The binder covered a patch of Immunity protein 27, from a Pseudomonadota polymorphic toxin system, where strands, loops and helices present a mixture of aromatic, aliphatic and charged side chains. Several glycines in the loops leave the backbone open to approach. All structures and binding outcomes described here were computed, not measured.

Target sequence: MNIQPAETKIVGKWILENGKLVADAVTKRIDYLTNNKLVEVGRSDDGWSVLYFDKADERYWELSYPESELHGGGAPSLETVSQDAAIKKYKISG

Starting binder, a nanobody: QVQLQESGGGLVQAGGSLRLSCTTSGFTFSDYDLSWFRQAPGEEREFVGRILARDGSTRYADSVKGRFTISRDNAKNTFYLQMNSLKTEDTAVYYCAAQKEFKAELYWGQGTQVTVSS

Here is the predicted structure of the unmutated complex.
Amino acid sequence: MNIQPAETKIVGKWILENGKLVADAVTKRIDYLTNNKLVEVGRSDDGWSVLYFDKADERYWELSYPESELHGGGAPSLETVSQDAAIKKYKISG
Amino acid sequence: QVQLQESGGGLVQAGGSLRLSCTTSGFTFSDYDLSWFRQAPGEEREFVGRILARDGSTRYADSVKGRFTISRDNAKNTFYLQMNSLKTEDTAVYYCAAQKEFKAELYWGQGTQVTVSS
Repeated sequence: MNIQPAETKIVGKWILENGKLVADAVTKRIDYLTNNKLVEVGRSDDGWSVLYFDKADERYWELSYPESELHGGGAPSLETVSQDAAIKKYKISG
Repeated sequence: QVQLQESGGGLVQAGGSLRLSCTTSGFTFSDYDLSWFRQAPGEEREFVGRILARDGSTRYADSVKGRFTISRDNAKNTFYLQMNSLKTEDTAVYYCAAQKEFKAELYWGQGTQVTVSS
């Protein structure tokens, strides 16, 4: 499933299905995108986020586990970051 | 086969402590992050905390910060949740879950009941 130009934030959630906590469709989409469409180009020093690059539109995406205001917390989230922010946080010249 | 088994749940008085264990098998222990979740009756499942396999760093939900600590023992393939200063609102079934580096697939334990009486 391709990323739309207007998308800037893709937020996963854990949901309950038949008594088991499972990834929602958005979390599965994040997994697909990071495996098939995006290229890993950096990891944060603290290990809690990963930087990806989209070759199609040259945007940077940060994969993290946001804590605030999400039911179920700890699901992955993918969010665009500026090139300047990416350079400051990650070593992406490698 | 990937397996996770929680143990250590039980009844404890408010203000007390309890240590949960999550024993794992069937995967390379060093490749998986572990998260603790809990679910009280009638509530949605709540994130408690996560420990990264990479370096052992941890993050916690605000409701448990300063009271709960996640740790690991690589020799025993076991993760722990140390729960201190327990409150009645901590009463829940506690689940461990293993996840390889942001992957969508989670491996779940069966849960262990923790009951905190006043």

Numbering runs sequentially along each chain and follows no antibody scheme. Each round made changes to the working design, the best binder up to that point.

Round 1 paired L52S in CDR2 with F102M in CDR3, and the predicted effect was to weaken binding. The binder's L52 had rested against target G47 and W48, while its F102 lay among target V50, L63, S64 and Y65. The variant could not be placed reliably, but losing both a leucine and an aromatic ring plausibly spoiled the nonpolar fit.

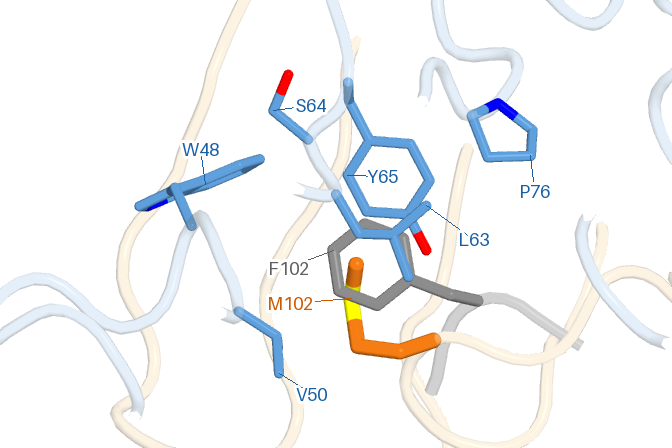
F102M, overlaid on the earlier pose, with the old side chain in gray, the new in orange, and target residues including V50, L63 and Y65 in blue. Only one of the repeated predictions is pictured each time, with dashes for its possible hydrogen bonds; the text follows the consensus of the predictions, so the two can differ.

With E101P and F102H in round 2, the binder was expected to bind less tightly. Its E101 had formed a salt bridge with target R43, which proline cannot make, and histidine offered a smaller, more polar ring than phenylalanine. No dependable pose emerged to show which change mattered.

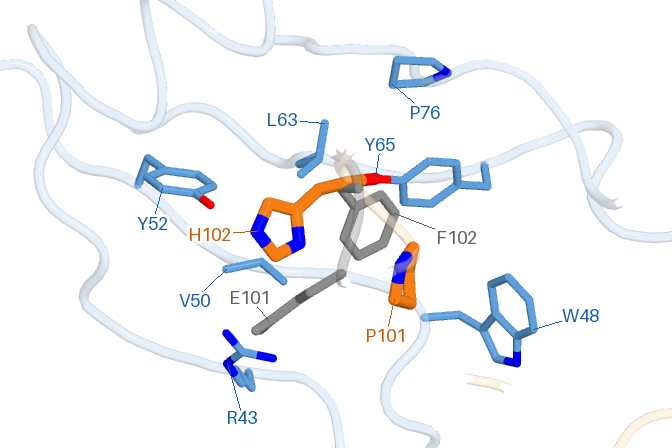
E101P and F102H near target R43, V50, L63 and Y65.

Round 3 brought L52V and R54Y: a worse binder, by prediction. Both original side chains had touched target G47. Valine may have been too short to reach that loop, or tyrosine too rigid to settle beside it, but the new contacts were uncertain.

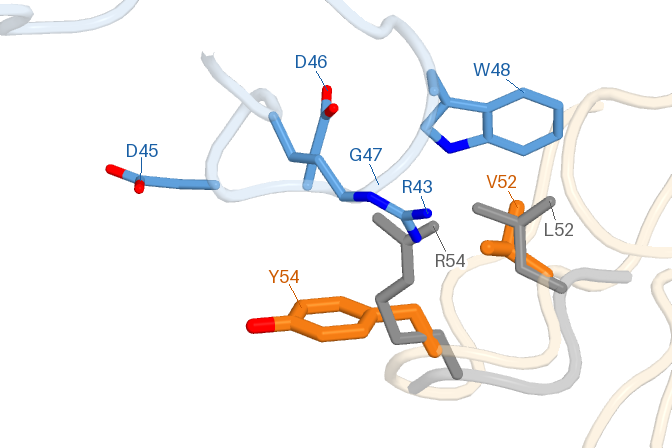
L52V and R54Y beside target D46, G47 and W48.

After A104R and L106P in round 4, the complex was predicted to form less readily. The binder's small A104 had sat against target D31, and its L106 against target W14. Although arginine can pair with aspartate, it needs room, and proline restricts the backbone. Either could have disturbed CDR3, though no trustworthy pose was available to check.

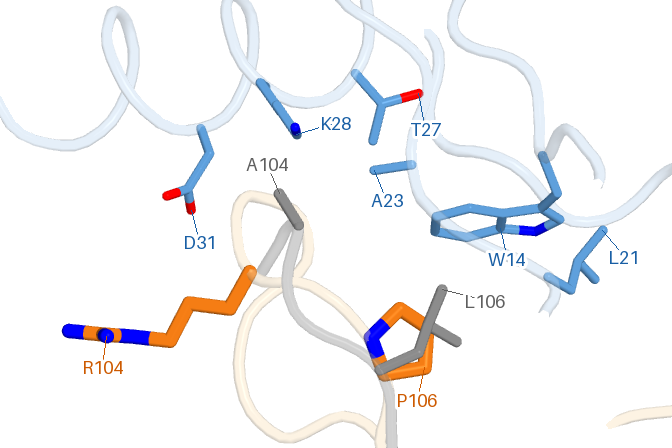
A104R and L106P, overlaid on the earlier pose, near target W14, T27 and D31.

What K103R and L106F did in round 5 was weaken predicted binding. The binder's K103 had hydrogen-bonded to target N35, and its L106 had leaned on target W14. Both changes kept the chemical character while adding bulk, so crowding was one possibility, but the variant's placement remained unresolved.

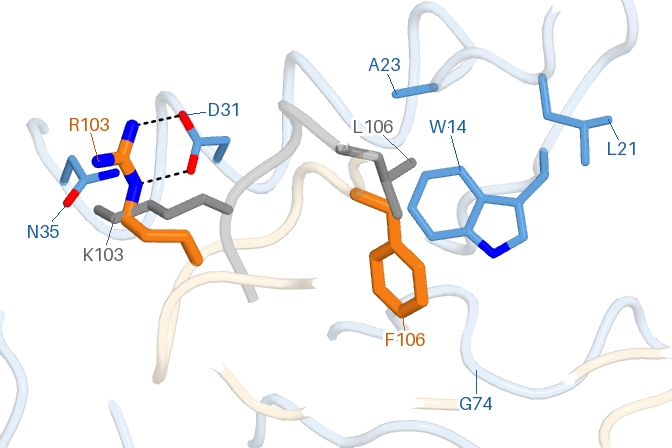
K103R and L106F with target W14, L21, D31 and N35.

With L52P and R54P in round 6, the binder was expected to hold less tightly. Two prolines replaced the residues that had met target G47 and W48, and no clear binding mode resulted. Proline lacks a backbone NH and limits backbone angles, so the pair may have reshaped CDR2. The starting sequence remained the working design.

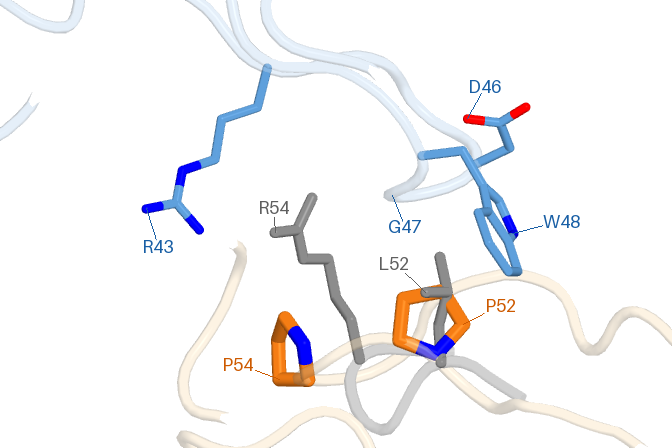
L52P and R54P near target R43, G47 and W48.

Round 7 introduced D55T and E101P: a far better binder, as computed. The binder's D55 had only grazed target D46, whereas T55 nestled against it and hydrogen-bonded to its backbone. A neutral side chain probably also eased repulsion between the two aspartates. P101 gave up the salt bridge to target R43 and hardly reached target Y65, but the binder's D33 and L52 both gained contact with that tyrosine, D33 with a hydrogen bond. Neither change was tested alone, and both entered the working design.

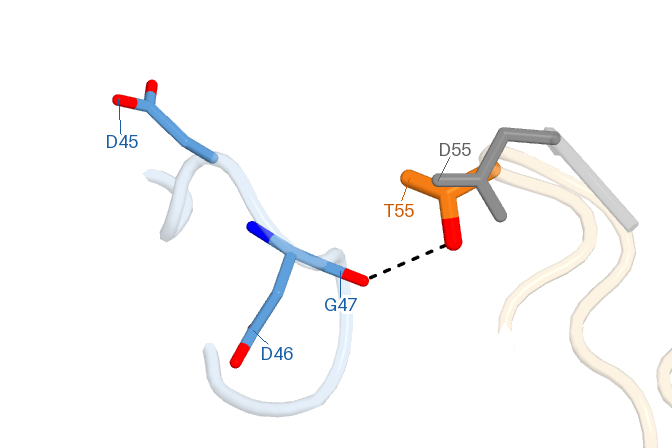
D55T beside target D45, D46 and G47.

Once the binder underwent L52P and E105Y in round 8, its complex was predicted to form less readily. P52 still met target G47 and W48 but lost leucine's reach to target Y65, and the binder's D33 also stopped packing there. New hydrogen bonds from binder S57 and Q99 apparently did not compensate. Position 105 made no lasting contact in either form.

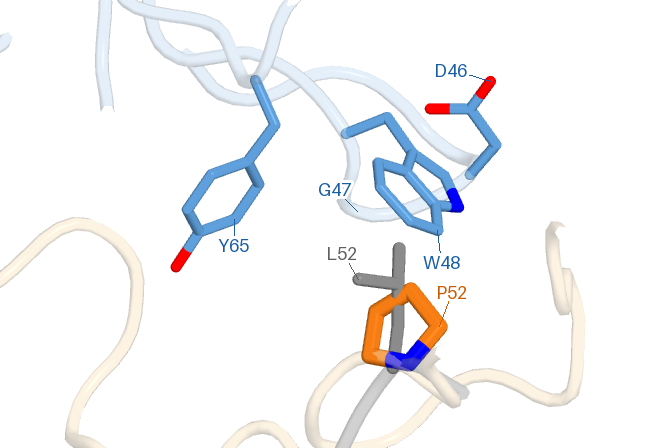
L52P with target G47, W48 and Y65.

In round 9, the modelled effect of L52F and A104F was to weaken binding greatly. In the working design, L52 fitted against target G47, W48 and Y65, and A104 against target T27. The larger rings may not have fitted these spaces, although the variant gave no reliable pose to confirm it.

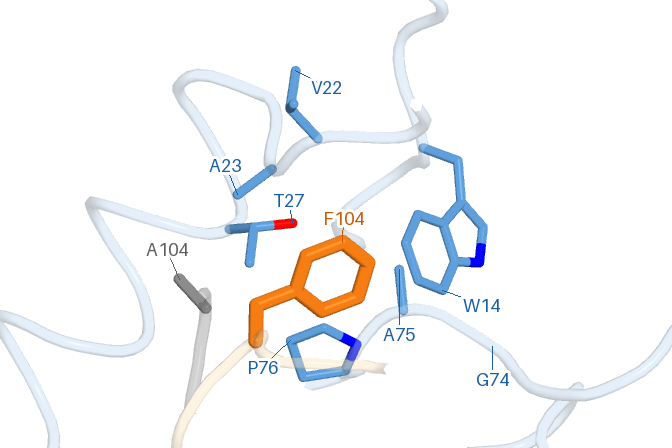
A104F near target W14, A23, T27 and P76.

With R50I and N52 in place of leucine (L52N), the round 10 binder was expected to bind far less tightly. Its R50 had stretched along target W48 and Y65 and hydrogen-bonded to the backbone of target G74, while isoleucine retained only the tryptophan contact. N52 added a hydrogen bond to the backbone of target G47 but lost target Y65, and binder S57 lost its bond to target W48. The new polar contact seemed a poor exchange for this network.

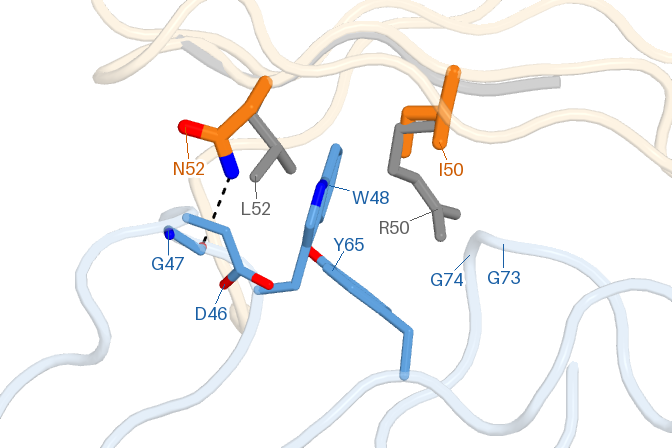
R50I and L52N among target G47, W48, Y65 and G74.

Round 11 combined S57N and F102S: a much worse binder in the prediction. The binder's S57 had hydrogen-bonded to target W48, and its F102 had packed among target W48, V50, L63, S64 and Y65. The new arrangement was uncertain, but serine would probably leave much of the ring's space empty.

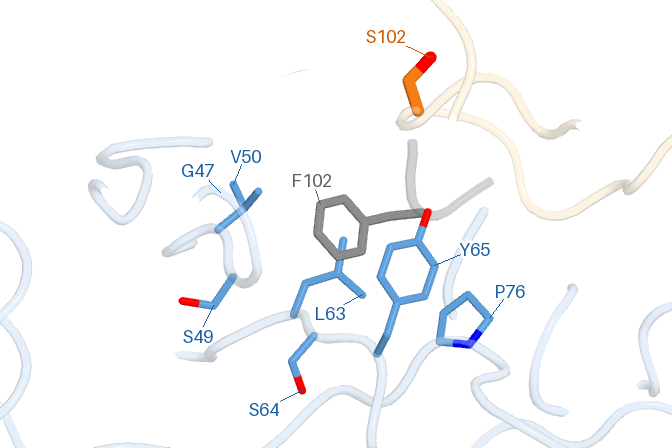
F102S, overlaid on the earlier pose, with target V50, L63, S64 and Y65.

After P101Y and K103R in round 12, the complex was predicted to form more readily. Where proline had made little contact, Y101 lay against target R43, G47 and V50 and hydrogen-bonded to that glycine's backbone. R103 exchanged lysine's hydrogen bond to target N35 for a salt bridge with target D31. These gains apparently outweighed the contacts that binder D33 and L52 lost with target Y65. Both changes joined the working design. K103R had also appeared in a losing pair, a reminder that a pair's outcome need not apply to each member.

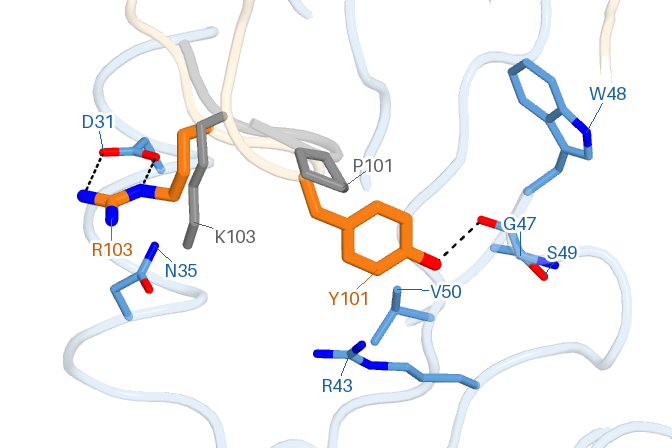
P101Y and K103R with target D31, N35, R43, G47 and V50.

What F102N and L106M did in round 13 was weaken predicted binding sharply. N102 made hydrogen bonds with target N35, Y52 and Y65 but surrendered the ring's broad packing, and the binder's neighbouring Y101 lost its hold on target G47. Since M106 still met target W14, the missing ring was the likelier cause.

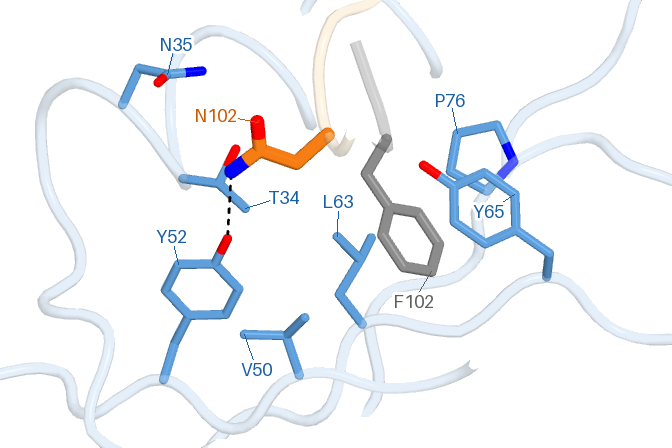
F102N among target N35, V50, Y52, L63 and Y65.

With R103S and L106I in round 14, the binder was expected to bind much less tightly. Serine lost the salt bridge to target D31 and only skimmed the surface. Isoleucine, which branches closer to the backbone than leucine, left target W14 and just brushed target L21. Both charge and shape may therefore have contributed.

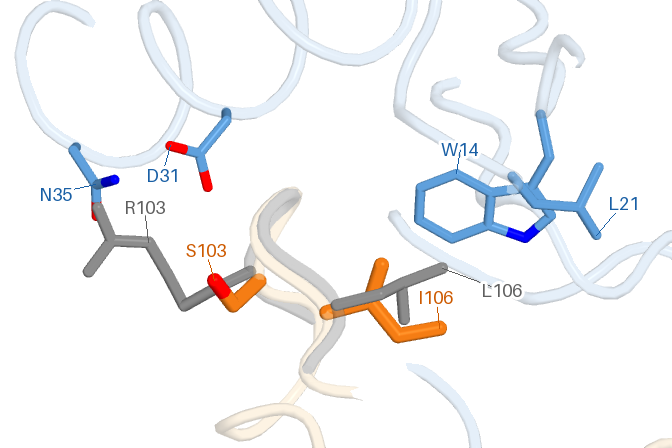
R103S and L106I near target W14, L21 and D31.

Round 15 tried Y101G and E105L: a far worse binder, as modelled. G101 made a backbone hydrogen bond to target Y65 but had no side chain to cover target R43, G47 and V50. The binder's F102 also lost contact with target W48 and S49, suggesting that the tyrosine had helped seat it. Position 105 again had no consistent partner.

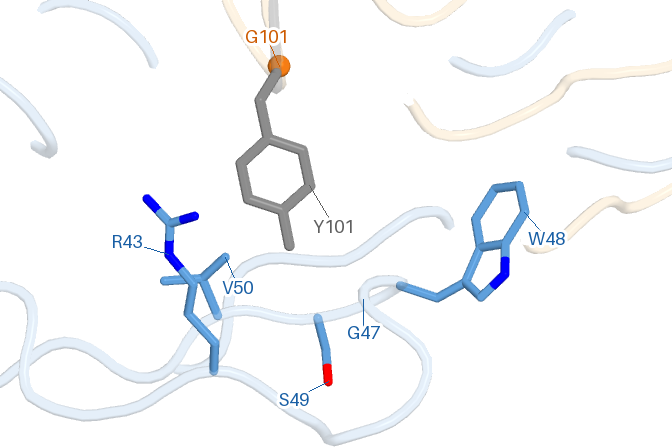
Y101G beside target R43, G47 and V50.

When the binder underwent R50S and L52V in round 16, its complex was predicted to form far less readily. R50 had spanned target W48, Y65 and G74, with the binder's L52 against target G47 and W48. Shortening both probably uncovered the tryptophan, although the variant could not be positioned with confidence.

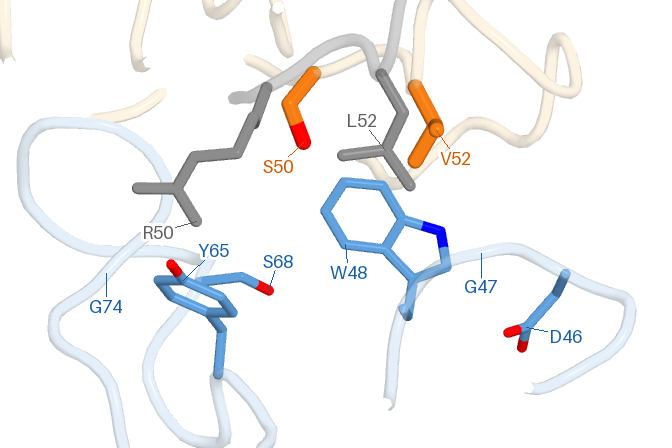
R50S and L52V with target G47, W48, Y65 and G74.

In round 17, the computed effect of L52V and A104P was to weaken binding severely. The backbone of binder A104 had hydrogen-bonded to target D31, and proline has no NH to donate. Valine also shortened the side chain facing target G47 and W48. Without a settled pose, both explanations remained tentative.

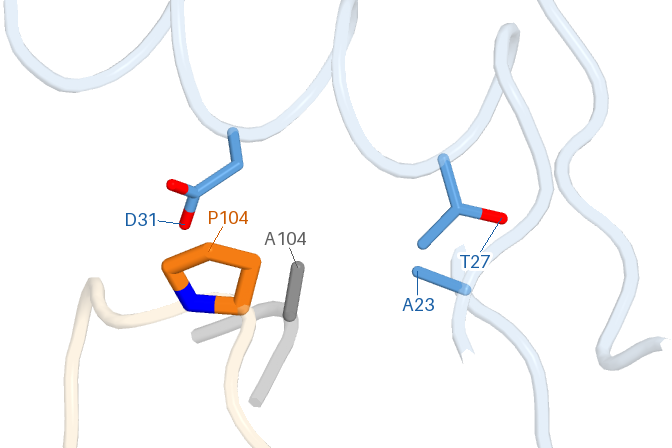
A104P, overlaid on the earlier pose, near target A23, T27 and D31.

With R59I and Y101K in round 18, the binder was expected to bind far less tightly. Its R59 had lain against target W48, and its Y101 against target R43, G47 and V50. No reliable structure resulted, but lysine would remove the ring and could bring a positive charge close to that target arginine.

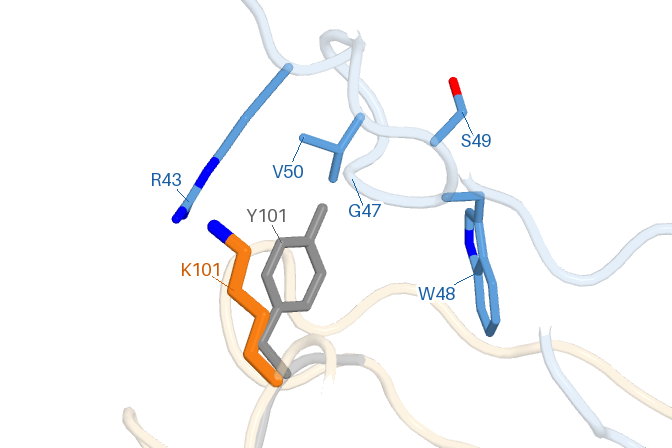
Y101K, overlaid on the earlier pose, beside target R43, G47 and V50.

The best design overall came from round 12 and differed from the start by D55T, E101Y and K103R. It was predicted to bind far better than the starting nanobody, with a confidently modelled interface.

Final sequence: QVQLQESGGGLVQAGGSLRLSCTTSGFTFSDYDLSWFRQAPGEEREFVGRILARTGSTRYADSVKGRFTISRDNAKNTFYLQMNSLKTEDTAVYYCAAQKYFRAELYWGQGTQVTVSS

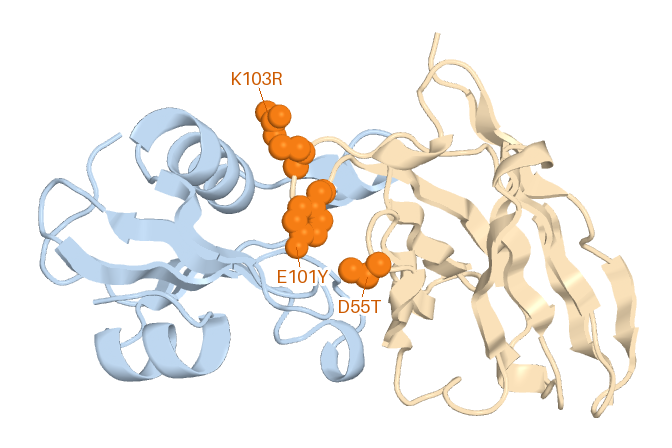
The whole final complex, with the target in pale blue, the binder in pale orange, and the side chains that differ from the start as orange spheres.

Because changes came in pairs, the preferences at single positions are inferences. In CDR3, the predictions favored two aromatic residues: F102 against target V50, L63 and Y65, and Y101 reaching target R43 and the G47 backbone. Beside them, they favored a long, positive R103 and a small A104 with a free backbone NH, both facing target D31, and leucine at 106 against target W14.

In CDR2, the favored binder surrounded target W48 with R50, L52, S57 and R59, and offered a neutral, hydrogen-bonding T55 to target D46. Its framework residues F37, R45 and W108 gathered around target L21, and its F47 met target G73 and G74, though none of these was varied. The predictions argued against shrinking R50 or F102, replacing L52 or L106 even with similar nonpolar residues, putting bulk or proline at 104, and trading broad packing for isolated hydrogen bonds.